The target is the bacterial large ribosomal subunit protein bL21: MYAVIKTGGKQYRVKEGDVLKIEQLPFDIGHVIDFTEILMIINGDKTTFGTPFIAKASVKAEVIAQGRHKKIKIIKFRRRKHHMKHMGHRQNFTEIKITAIA

The starting antibody Fv, numbered sequentially along each chain: VH: QVQLQQSGSEMARPGASVKLPCKASGDTSTRRAIHWVKQRHGHGPEWIGNIFPSNDLTNYAEKFKNKVTLTVDRSSRTVYMHLSRLTSEDSAVYYCTRSLLDEGFYYWGQGTSLTVSS VL: DILMTQTPLSLPVSLGDQASISCRSSQNLLPNREYSFLEWYLQRPGQSPKLLIYKVSNRASGVPDRFSGSGSGTDFTLKISRVEAEDLGIYYCFQAFQYPRTFGGGTKLEIK

Predicted structure:
């Protein structure tokens, strides 16, 4: 069973047990998030679509880390000795584990 | 039980830098962020930012990004707030605080009173 | 940034009165249908803020049951059923929904 959740202006296709990085949420490690903005549920042959969200659906996830994305590798600019830090690419993320889809 | 120990008062001159400690004792879990709050005399509190002691991840309110740096010394269980290029606007009480899981800022330090004057 | 607006700014009361303090957010604080991250704090003169209420309506440990919180979306209320002398001070609402976290402007509860 899969669900498509909306959080932080992005959509994520998830199943129970998945570990993924999402747009940062302001929670401590160990917090259980109850995502209620569920766009779609796929269960075998059946697909349920929300209008825009499925009523009474939820996806539970545990925050397992808070972190920052790695720098983007700078390739082919050998003529400059100083790199600008890619501050826009060092956005913070929340890492979650999907614990239930209902 | 968690206790957050702060220095009582600090004095500095304009243009200087200071380093304000927040030492945690009791439950020493590194899974909770340490948050900082500024309160000028006669004003409401303002959230400055936080640091996760486990990996030094920081978040700052925009107005404090070029003023404040948060660091952690894990050996002493101390978080430091570094304030740079001090002005009279930085004179305030600075609190460190920590939540219980999902229960808001339950633990507060007693605050450090910073006075910036010439 | 989410602006938190409190009313009234000052609330004079007699001991034993009921008191009611309002907080309005500039954005909906209910992205998850089950809870909003709205908190209430009391600050007595010369003291650190003290957590009273988290997640709109849950009392923090050690907070008397005369304190209650309610509301949803953008409108939130703190009520004190019988004001006691220890309840005097400045009350702040606070959103923990997104960064930067923001406080309301405060409501001073004082003896009239």
């Amino acid at each position: 069973m899969y669900a498509v959740i909306k959080t932080g202006g992005k959509q994520y296709r998830v199943k129970e047990g998945d570990v993924l990085k999402i747009e940062q949420l302001p929670f401590d490690i160990g917090h259980v998030i109850d995502f209620t903005e569920i766009l779609m549920i796929i269960n075998g042959d059946k697909t349920t679509f929300g209008t825009p969200f499925i009523a009474k659906a939820s996806v539970k996830a545990e925050v397992i880390a808070q972190g920052r994305h790695k720098k983007i590798k700078i390739i082919k600019f050998r003529r400059r000795k100083h790199h600008m830090k890619h501050m826009g690419h060092r956005q913070n993320f929340t890492e979650i584990k999907i614990t239930a889809i209902a | 039980q968690v206790q957050l120990q702060q220095s009582g008062s600090e004095m500095a001159r304009p243009g200087a830098s200071v380093k304000l400690p927040c030492k945690a004792s009791g439950d020493t879990s590194t899974r909770r962020a340490i948050h900082w709050v500024k309160q000028r005399h006669g004003h409401g509190p303002e959230w400055i930012g936080n640091i996760f002691p486990s990996n030094d991840l920081t978040n700052y309110a925009e107005k404090f990004k070029n003023k404040v740096t948060l660091t952690v010394d894990r050996s002493s269980r101390t978080v430091y707030m570094h304030l740079s290029r001090l002005t009279s606007e930085d004179s305030a009480v600075y609190y460190c605080t920590r939540s219980l899981l999902d229960e808001g800022f339950y633990y507060w330090g007693q605050g450090t009173s910073l006075t910036v004057s010439s | 940034d989410i602006l938190m607006t409190q009313t009234p700014l000052s609330l004079p009361v007699s001991l034993g009165d009921q008191a009611s303090i309002s907080c309005r957010s500039s954005q909906n604080l209910l992205p998850n249908r089950e809870y909003s991250f709205l908190e209430w704090y009391l600050q007595r003169p010369g003291q650190s803020p003290k957590l009273l209420i988290y997640k709109v309506s849950n009392r923090a440990s050690g907070v008397p049951d005369r304190f209650s919180g309610s509301g949803s979306g953008t409108d939130f209320t703190l009520k004190i059923s019988r004001v006691e002398a220890e309840d005097l001070g400045i009350y702040y609402c606070f959103q923990a929904f997104q960064y930067p976290r923001t406080f309301g402007g405060g409501t001073k509860l004082e003896i009239k």

Every structure here is computed, and every change in binding reflects a model's prediction rather than a measurement.

## Round 1

We begin with heavy L57G/light F37Y. The leucine, in CDR-H2, lies across target Q66, G67, R68 and N92; the phenylalanine, in CDR-L1, meets target F27 and H31. Computed binding drops sharply, so we keep the starting design. The model cannot place this variant reliably, perhaps because glycine removes the leucine's broad contact.

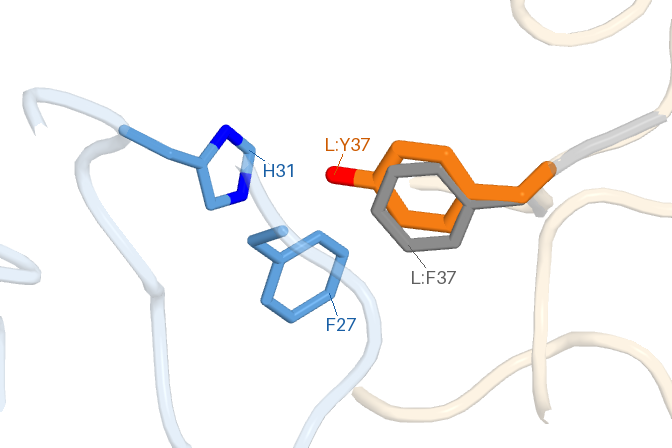
Light F37Y overlaid on the earlier pose near target F27 and H31, with the old side chain gray, the new orange and target residues blue. In every panel, a dashed line is a polar contact in that particular model; the text counts only contacts that most of the models share.

## Round 2

Next comes light N32S/Y99W. The asparagine grazes target D34 and T36, while the CDR-L3 tyrosine rests against target Q24 and P26. The pair underperforms in silico. With no dependable pose, we cannot say which replacement is responsible.

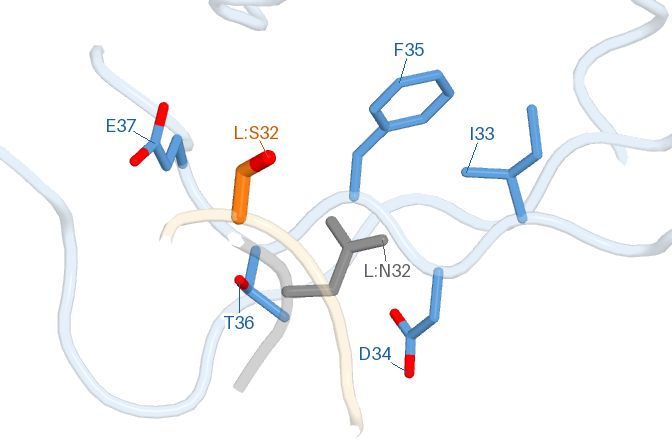
Light N32S overlaid on the earlier pose, beside target D34 and T36.

## Round 3

Heavy R31Y/L101M changes a CDR-H1 arginine touching target I29 and a CDR-H3 leucine touching target G30 and H31. The modelled interaction gets weaker. The pose is again too uncertain to explain why.

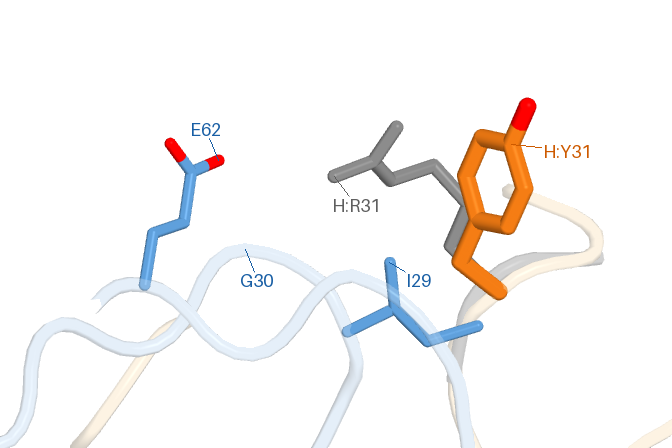
Heavy R31Y near target I29, G30 and E62.

## Round 4

In heavy F52V/S99T, the old ring leans on target Q66 and the serine hydrogen-bonds to target D28. This is expected to reduce affinity. No clear pose emerges, though branched side chains might fit these spots poorly.

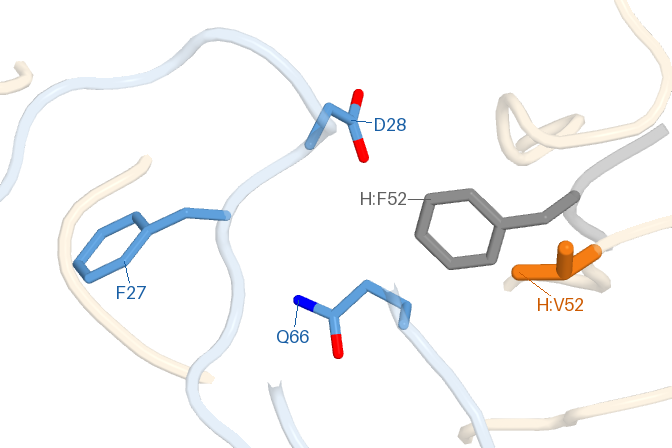
Heavy F52V with target F27, D28 and Q66.

## Round 5

Light N32L/Y99L revisits the asparagine near target D34 and T36 and the tyrosine against target Q24 and P26. Computed binding goes down, and the starting design remains the incumbent. The placement is unresolved, but both variants lacking this tyrosine have lost, hinting that it matters.

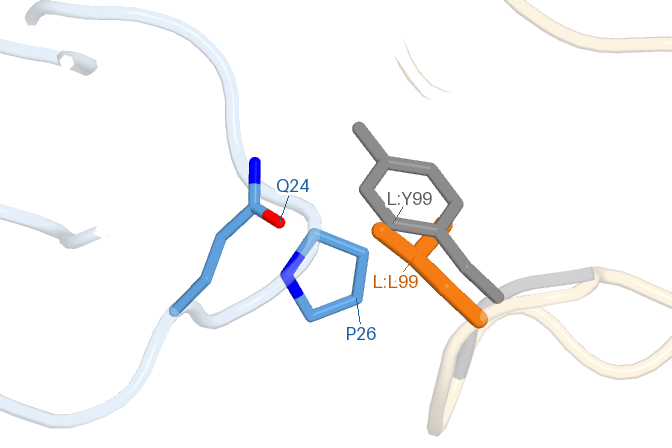
Light Y99L beside target Q24 and P26.

## Round 6

Now take light F37Y/R101L. The phenylalanine contacts target F27 and H31, and the CDR-L3 arginine hydrogen-bonds to the backbone of target P26. The variant outperforms in silico and becomes the incumbent.

The tyrosine keeps the ring's contacts and adds a hydrogen bond to target H31, while the leucine offers target P26 a nonpolar partner. Either could help. Meanwhile, heavy R32 loses its bond to the target I29 backbone, and heavy L101 leaves target G30 and H31. Since light F37Y also appeared in round 1, suspicion there falls on the glycine.

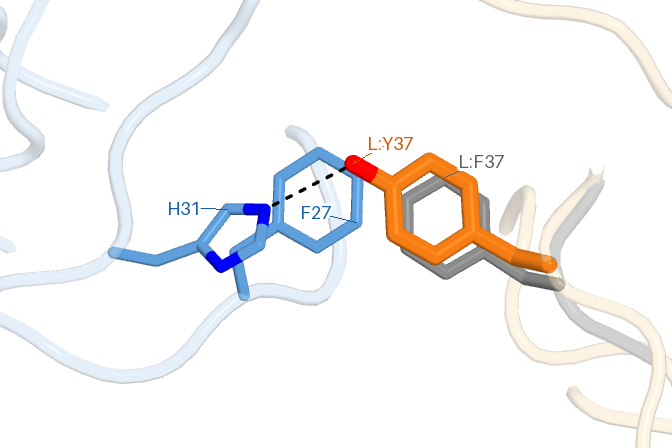
Light F37Y against target F27 and H31.

## Round 7

Heavy L57I/light Y37Q alters the leucine covering target Q66, G67 and R68, and the tyrosine engaging target F27 and H31. By the model, this design is less likely to bind, so we set it aside. Isoleucine misses target Q66 and glutamine misses target H31; the reduced coverage may be the cost.

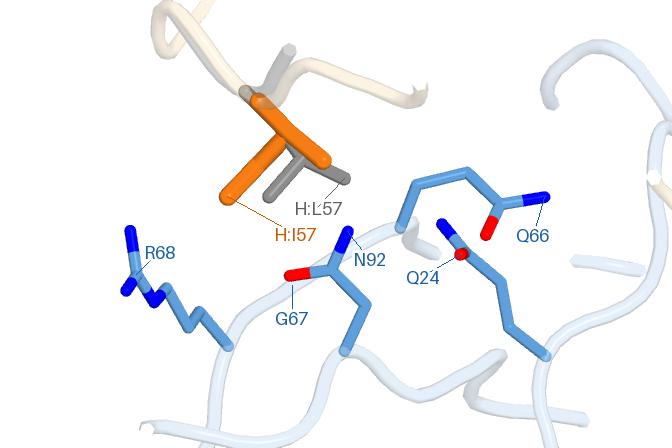
Heavy L57I with target Q66, G67 and R68.

## Round 8

Consider heavy R32Y/L101K. The CDR-H1 arginine sits against target D28, and the leucine now has no consistent partner. The modelled interaction gets stronger, and both replacements go forward.

Tyrosine keeps the contact with target D28, which the lysine just brushes. A ring may provide a firmer surface while lysine keeps positive charge near the aspartate, but the contacts do little to explain the gain.

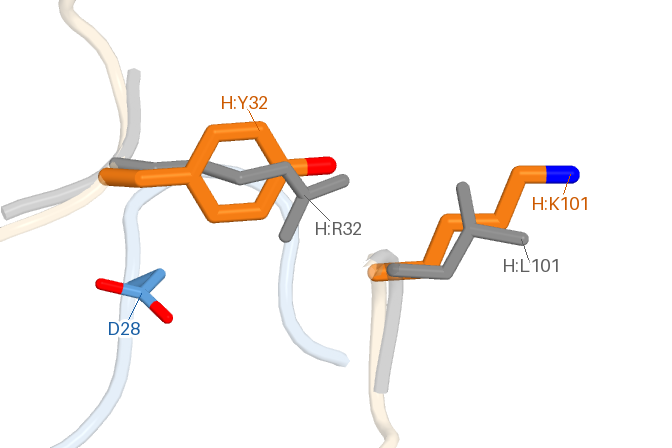
Heavy R32Y/L101K around target D28.

## Round 9

We turn to light P31F/F97I. The CDR-L1 proline only skims target T36, and the CDR-L3 phenylalanine skims target L25, P26 and F27. The pair is expected to enhance affinity, giving us a new incumbent.

Light F31 settles against target L25, F27 and I33, and light I97 meets target F27. Light N32 now touches target F35 and hydrogen-bonds to the backbone of target D34 and T36. Covering this hydrophobic patch and reseating the loop plausibly outweigh the contacts lost, between light Y37 and target H31 and between light L101 and target P26.

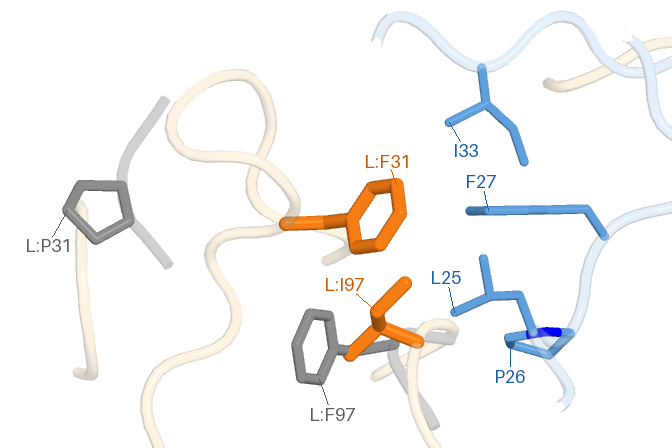
Light P31F/F97I near target L25, P26, F27 and I33, with the old binder overlaid on the new pose.

## Round 10

Heavy N59S/D102N swaps a CDR-H2 asparagine hydrogen-bonded to target Q24 and N92, and a CDR-H3 aspartate touching target H31. Computed binding falls, and the incumbent stays. The shorter serine keeps target N92 but loses Q24. That may matter more than heavy N102's added contact with target F27 and bond to the D28 backbone.

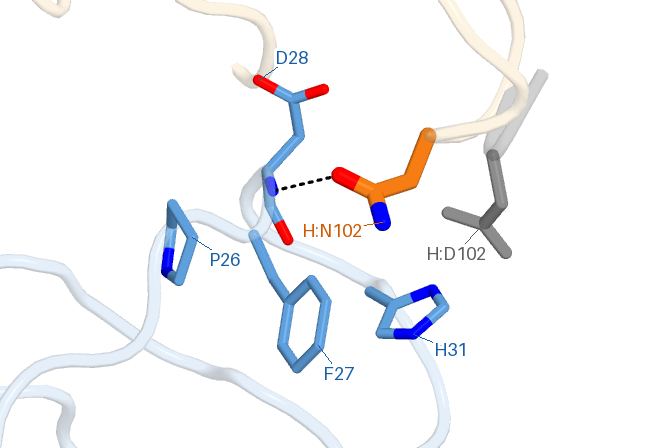
Heavy D102N among target P26, F27, D28 and H31.

## Round 11

With heavy L57I/light A96I, we change the leucine over target Q66, G67 and R68, and a CDR-L3 alanine grazing target P26. The result underperforms in silico. Heavy I57 keeps those partners, and light I96 only brushes target P26 and F27. Yet light I97 loses target F27 and light N32 loses its bond to target D34, suggesting that the extra bulk unsettles its neighbours.

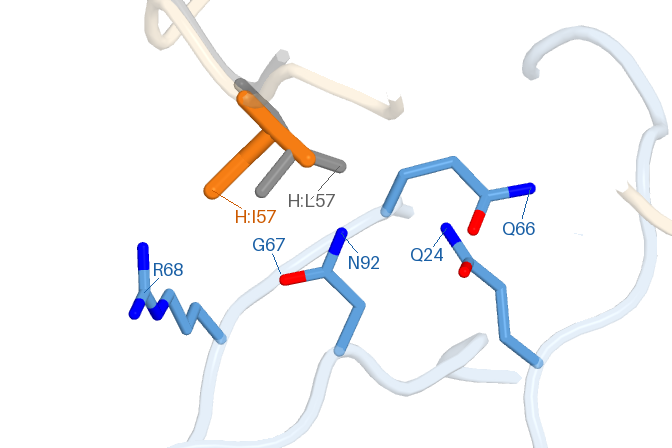
Heavy L57I beside target Q66, G67 and R68.

## Round 12

Heavy F52Y/light A60V involves the ring against target Q66 and a CDR-L2 alanine with no regular target contact. Computed binding is essentially unchanged, so the incumbent stands. Valine finds no partner, while tyrosine keeps target Q66 and hydrogen-bonds to the target F27 backbone. Perhaps that bond only repays the cost of shedding water.

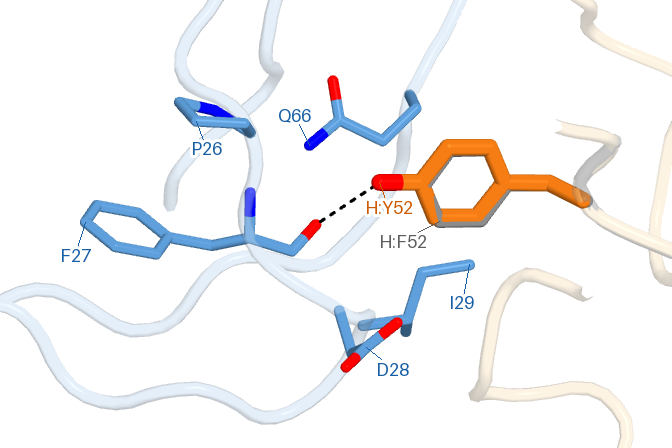
Heavy F52Y with target F27 and Q66.

## Round 13

In light F31L/L101K, the ring spans target L25, F27 and I33, and the leucine lies at the edge of target P26. The modelled interaction weakens. Lysine gains a bond to the target P26 backbone, but light L31 reaches only target F27, and neighbouring contacts slip. Leucine is probably too small for this patch.

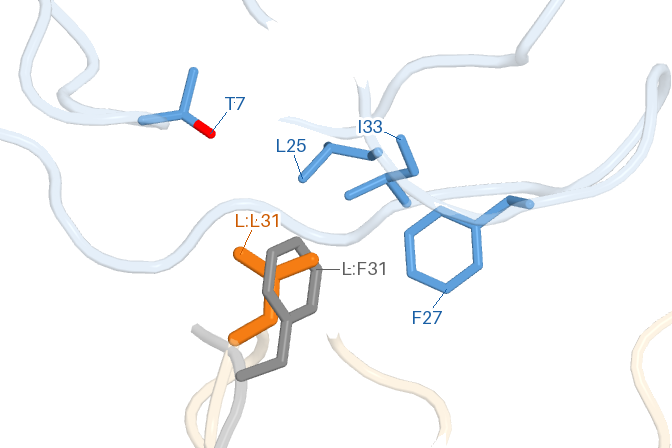
Light F31L near target L25, F27 and I33.

## Round 14

Heavy Y32R/F52K exchanges the rings against target D28 and Q66 for positive side chains. This is expected to reduce affinity severely, and no trustworthy pose remains. Earlier designs held their pose with that arginine, so the lysine is the likelier disruption.

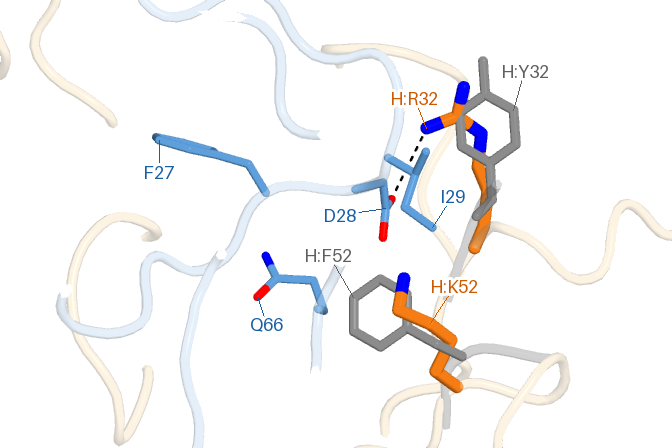
Heavy Y32R/F52K with target F27, D28, I29 and Q66.

## Round 15

Next is heavy S99D/D102E, where the serine hydrogen-bonds to target D28 and the aspartate contacts target H31. Computed binding goes down. Glutamate adds a hydrogen bond to target H31, but heavy D99 puts negative charge beside target D28, probably trading a good bond for repulsion.

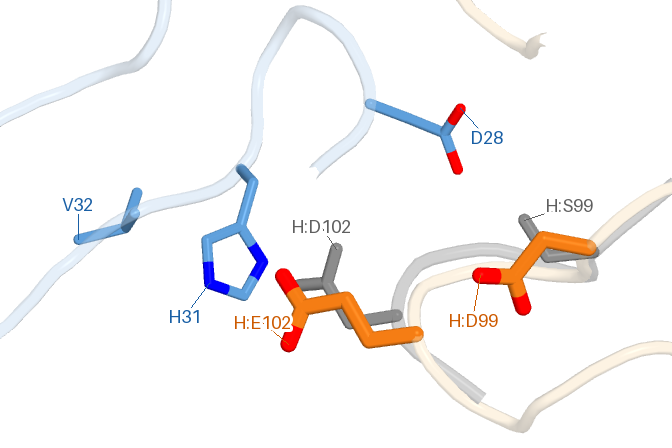
Heavy S99D/D102E near target D28, H31 and V32.

## Round 16

Heavy Y32V/light F31M changes the tyrosine on target D28 and the phenylalanine on target L25, F27 and I33. The model finds the variant less likely to bind. Valine still touches target D28, but methionine makes no lasting contact, and light N32 releases target D34, F35 and T36. The phenylalanine may be what anchors this loop.

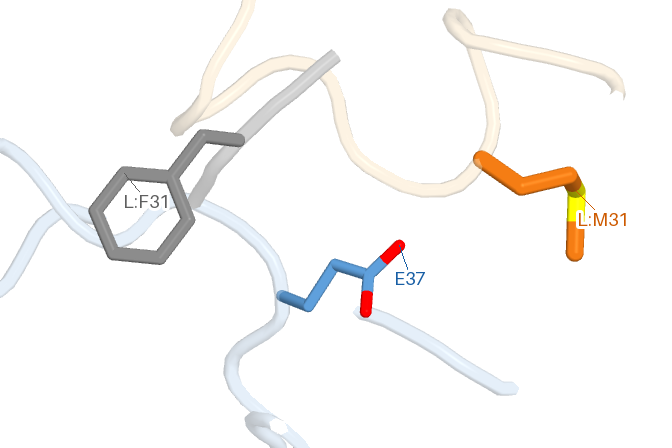
Light F31M and target E37, with the old binder overlaid on the new pose.

## Round 17

Heavy Y32K/light F31Y revisits those rings, facing target D28 and target L25, F27 and I33 respectively. It underperforms in silico. Lysine stays on target D28. Tyrosine keeps target L25 and I33, adds F35 and hydrogen-bonds to T7, but leaves F27, and a bond from light N32 to target T36 disappears. The hydroxyl may draw the ring out of position.

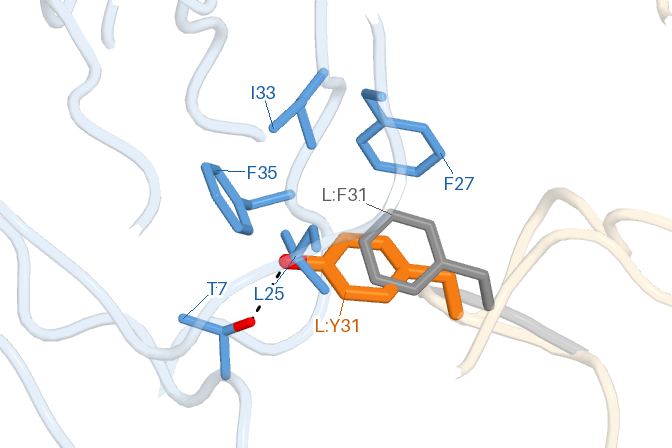
Light F31Y among target T7, L25, F27, I33 and F35.

## Round 18

Heavy D102R/light Y37W enlarges the residues touching target H31 and F27, respectively. The modelled interaction gets weaker, and we keep the incumbent. Both contacts persist, and tryptophan also reaches target H31, so the contacts leave this loss unexplained.

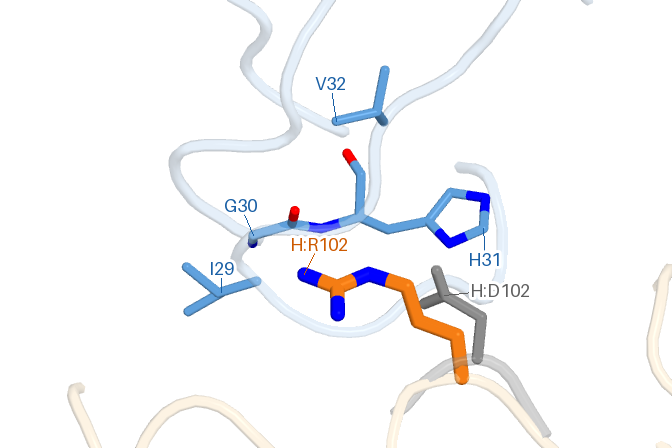
Heavy D102R beside target I29, G30, H31 and V32.

The best design overall comes from round 9 and carries heavy R32Y/L101K and light P31F/F37Y/F97I/R101L. It far outperforms the start in silico, with a confidently modelled interface.

Its sequence is: VH: QVQLQQSGSEMARPGASVKLPCKASGDTSTRYAIHWVKQRHGHGPEWIGNIFPSNDLTNYAEKFKNKVTLTVDRSSRTVYMHLSRLTSEDSAVYYCTRSLKDEGFYYWGQGTSLTVSS VL: DILMTQTPLSLPVSLGDQASISCRSSQNLLFNREYSYLEWYLQRPGQSPKLLIYKVSNRASGVPDRFSGSGSGTDFTLKISRVEAEDLGIYYCFQAIQYPLTFGGGTKLEIK

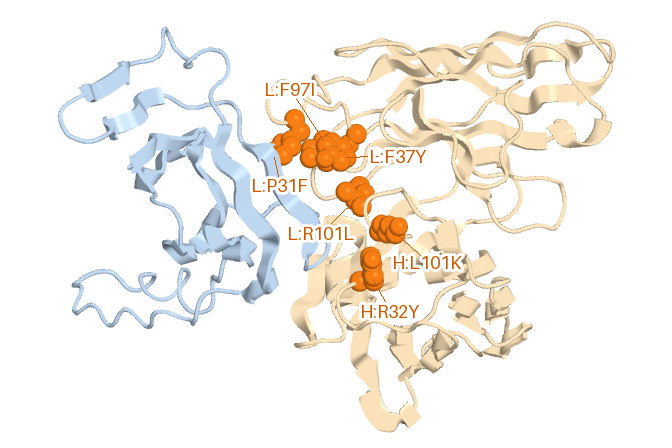
The final complex, with the target pale blue, the binder pale orange and side chains differing from the start as orange spheres.

So what does bL21 want? Replacements came in pairs, so single-position lessons are inferences. The predictions favor hydrophobic cover for target L25, F27 and I33: phenylalanine at light 31, supported by light I97 and Y37. They favor light N32 bonding to the backbone of target D34 and T36, and light Y99 against target Q24 and P26.

Around target D28, they favor a small hydrogen-bond donor, heavy S99, with heavy Y32 alongside and heavy D102 against target H31. Along target Q66 to R68, they favor an aromatic ring at heavy 52 and leucine at heavy 57, while heavy N59 bridges target Q24 and N92.

The predictions disfavor negative charge facing target D28, extra bulk at light 96, and giving up the rings at light 31 or heavy 52. An added hydrogen bond does not guarantee better computed binding, especially when existing contacts are lost along the way.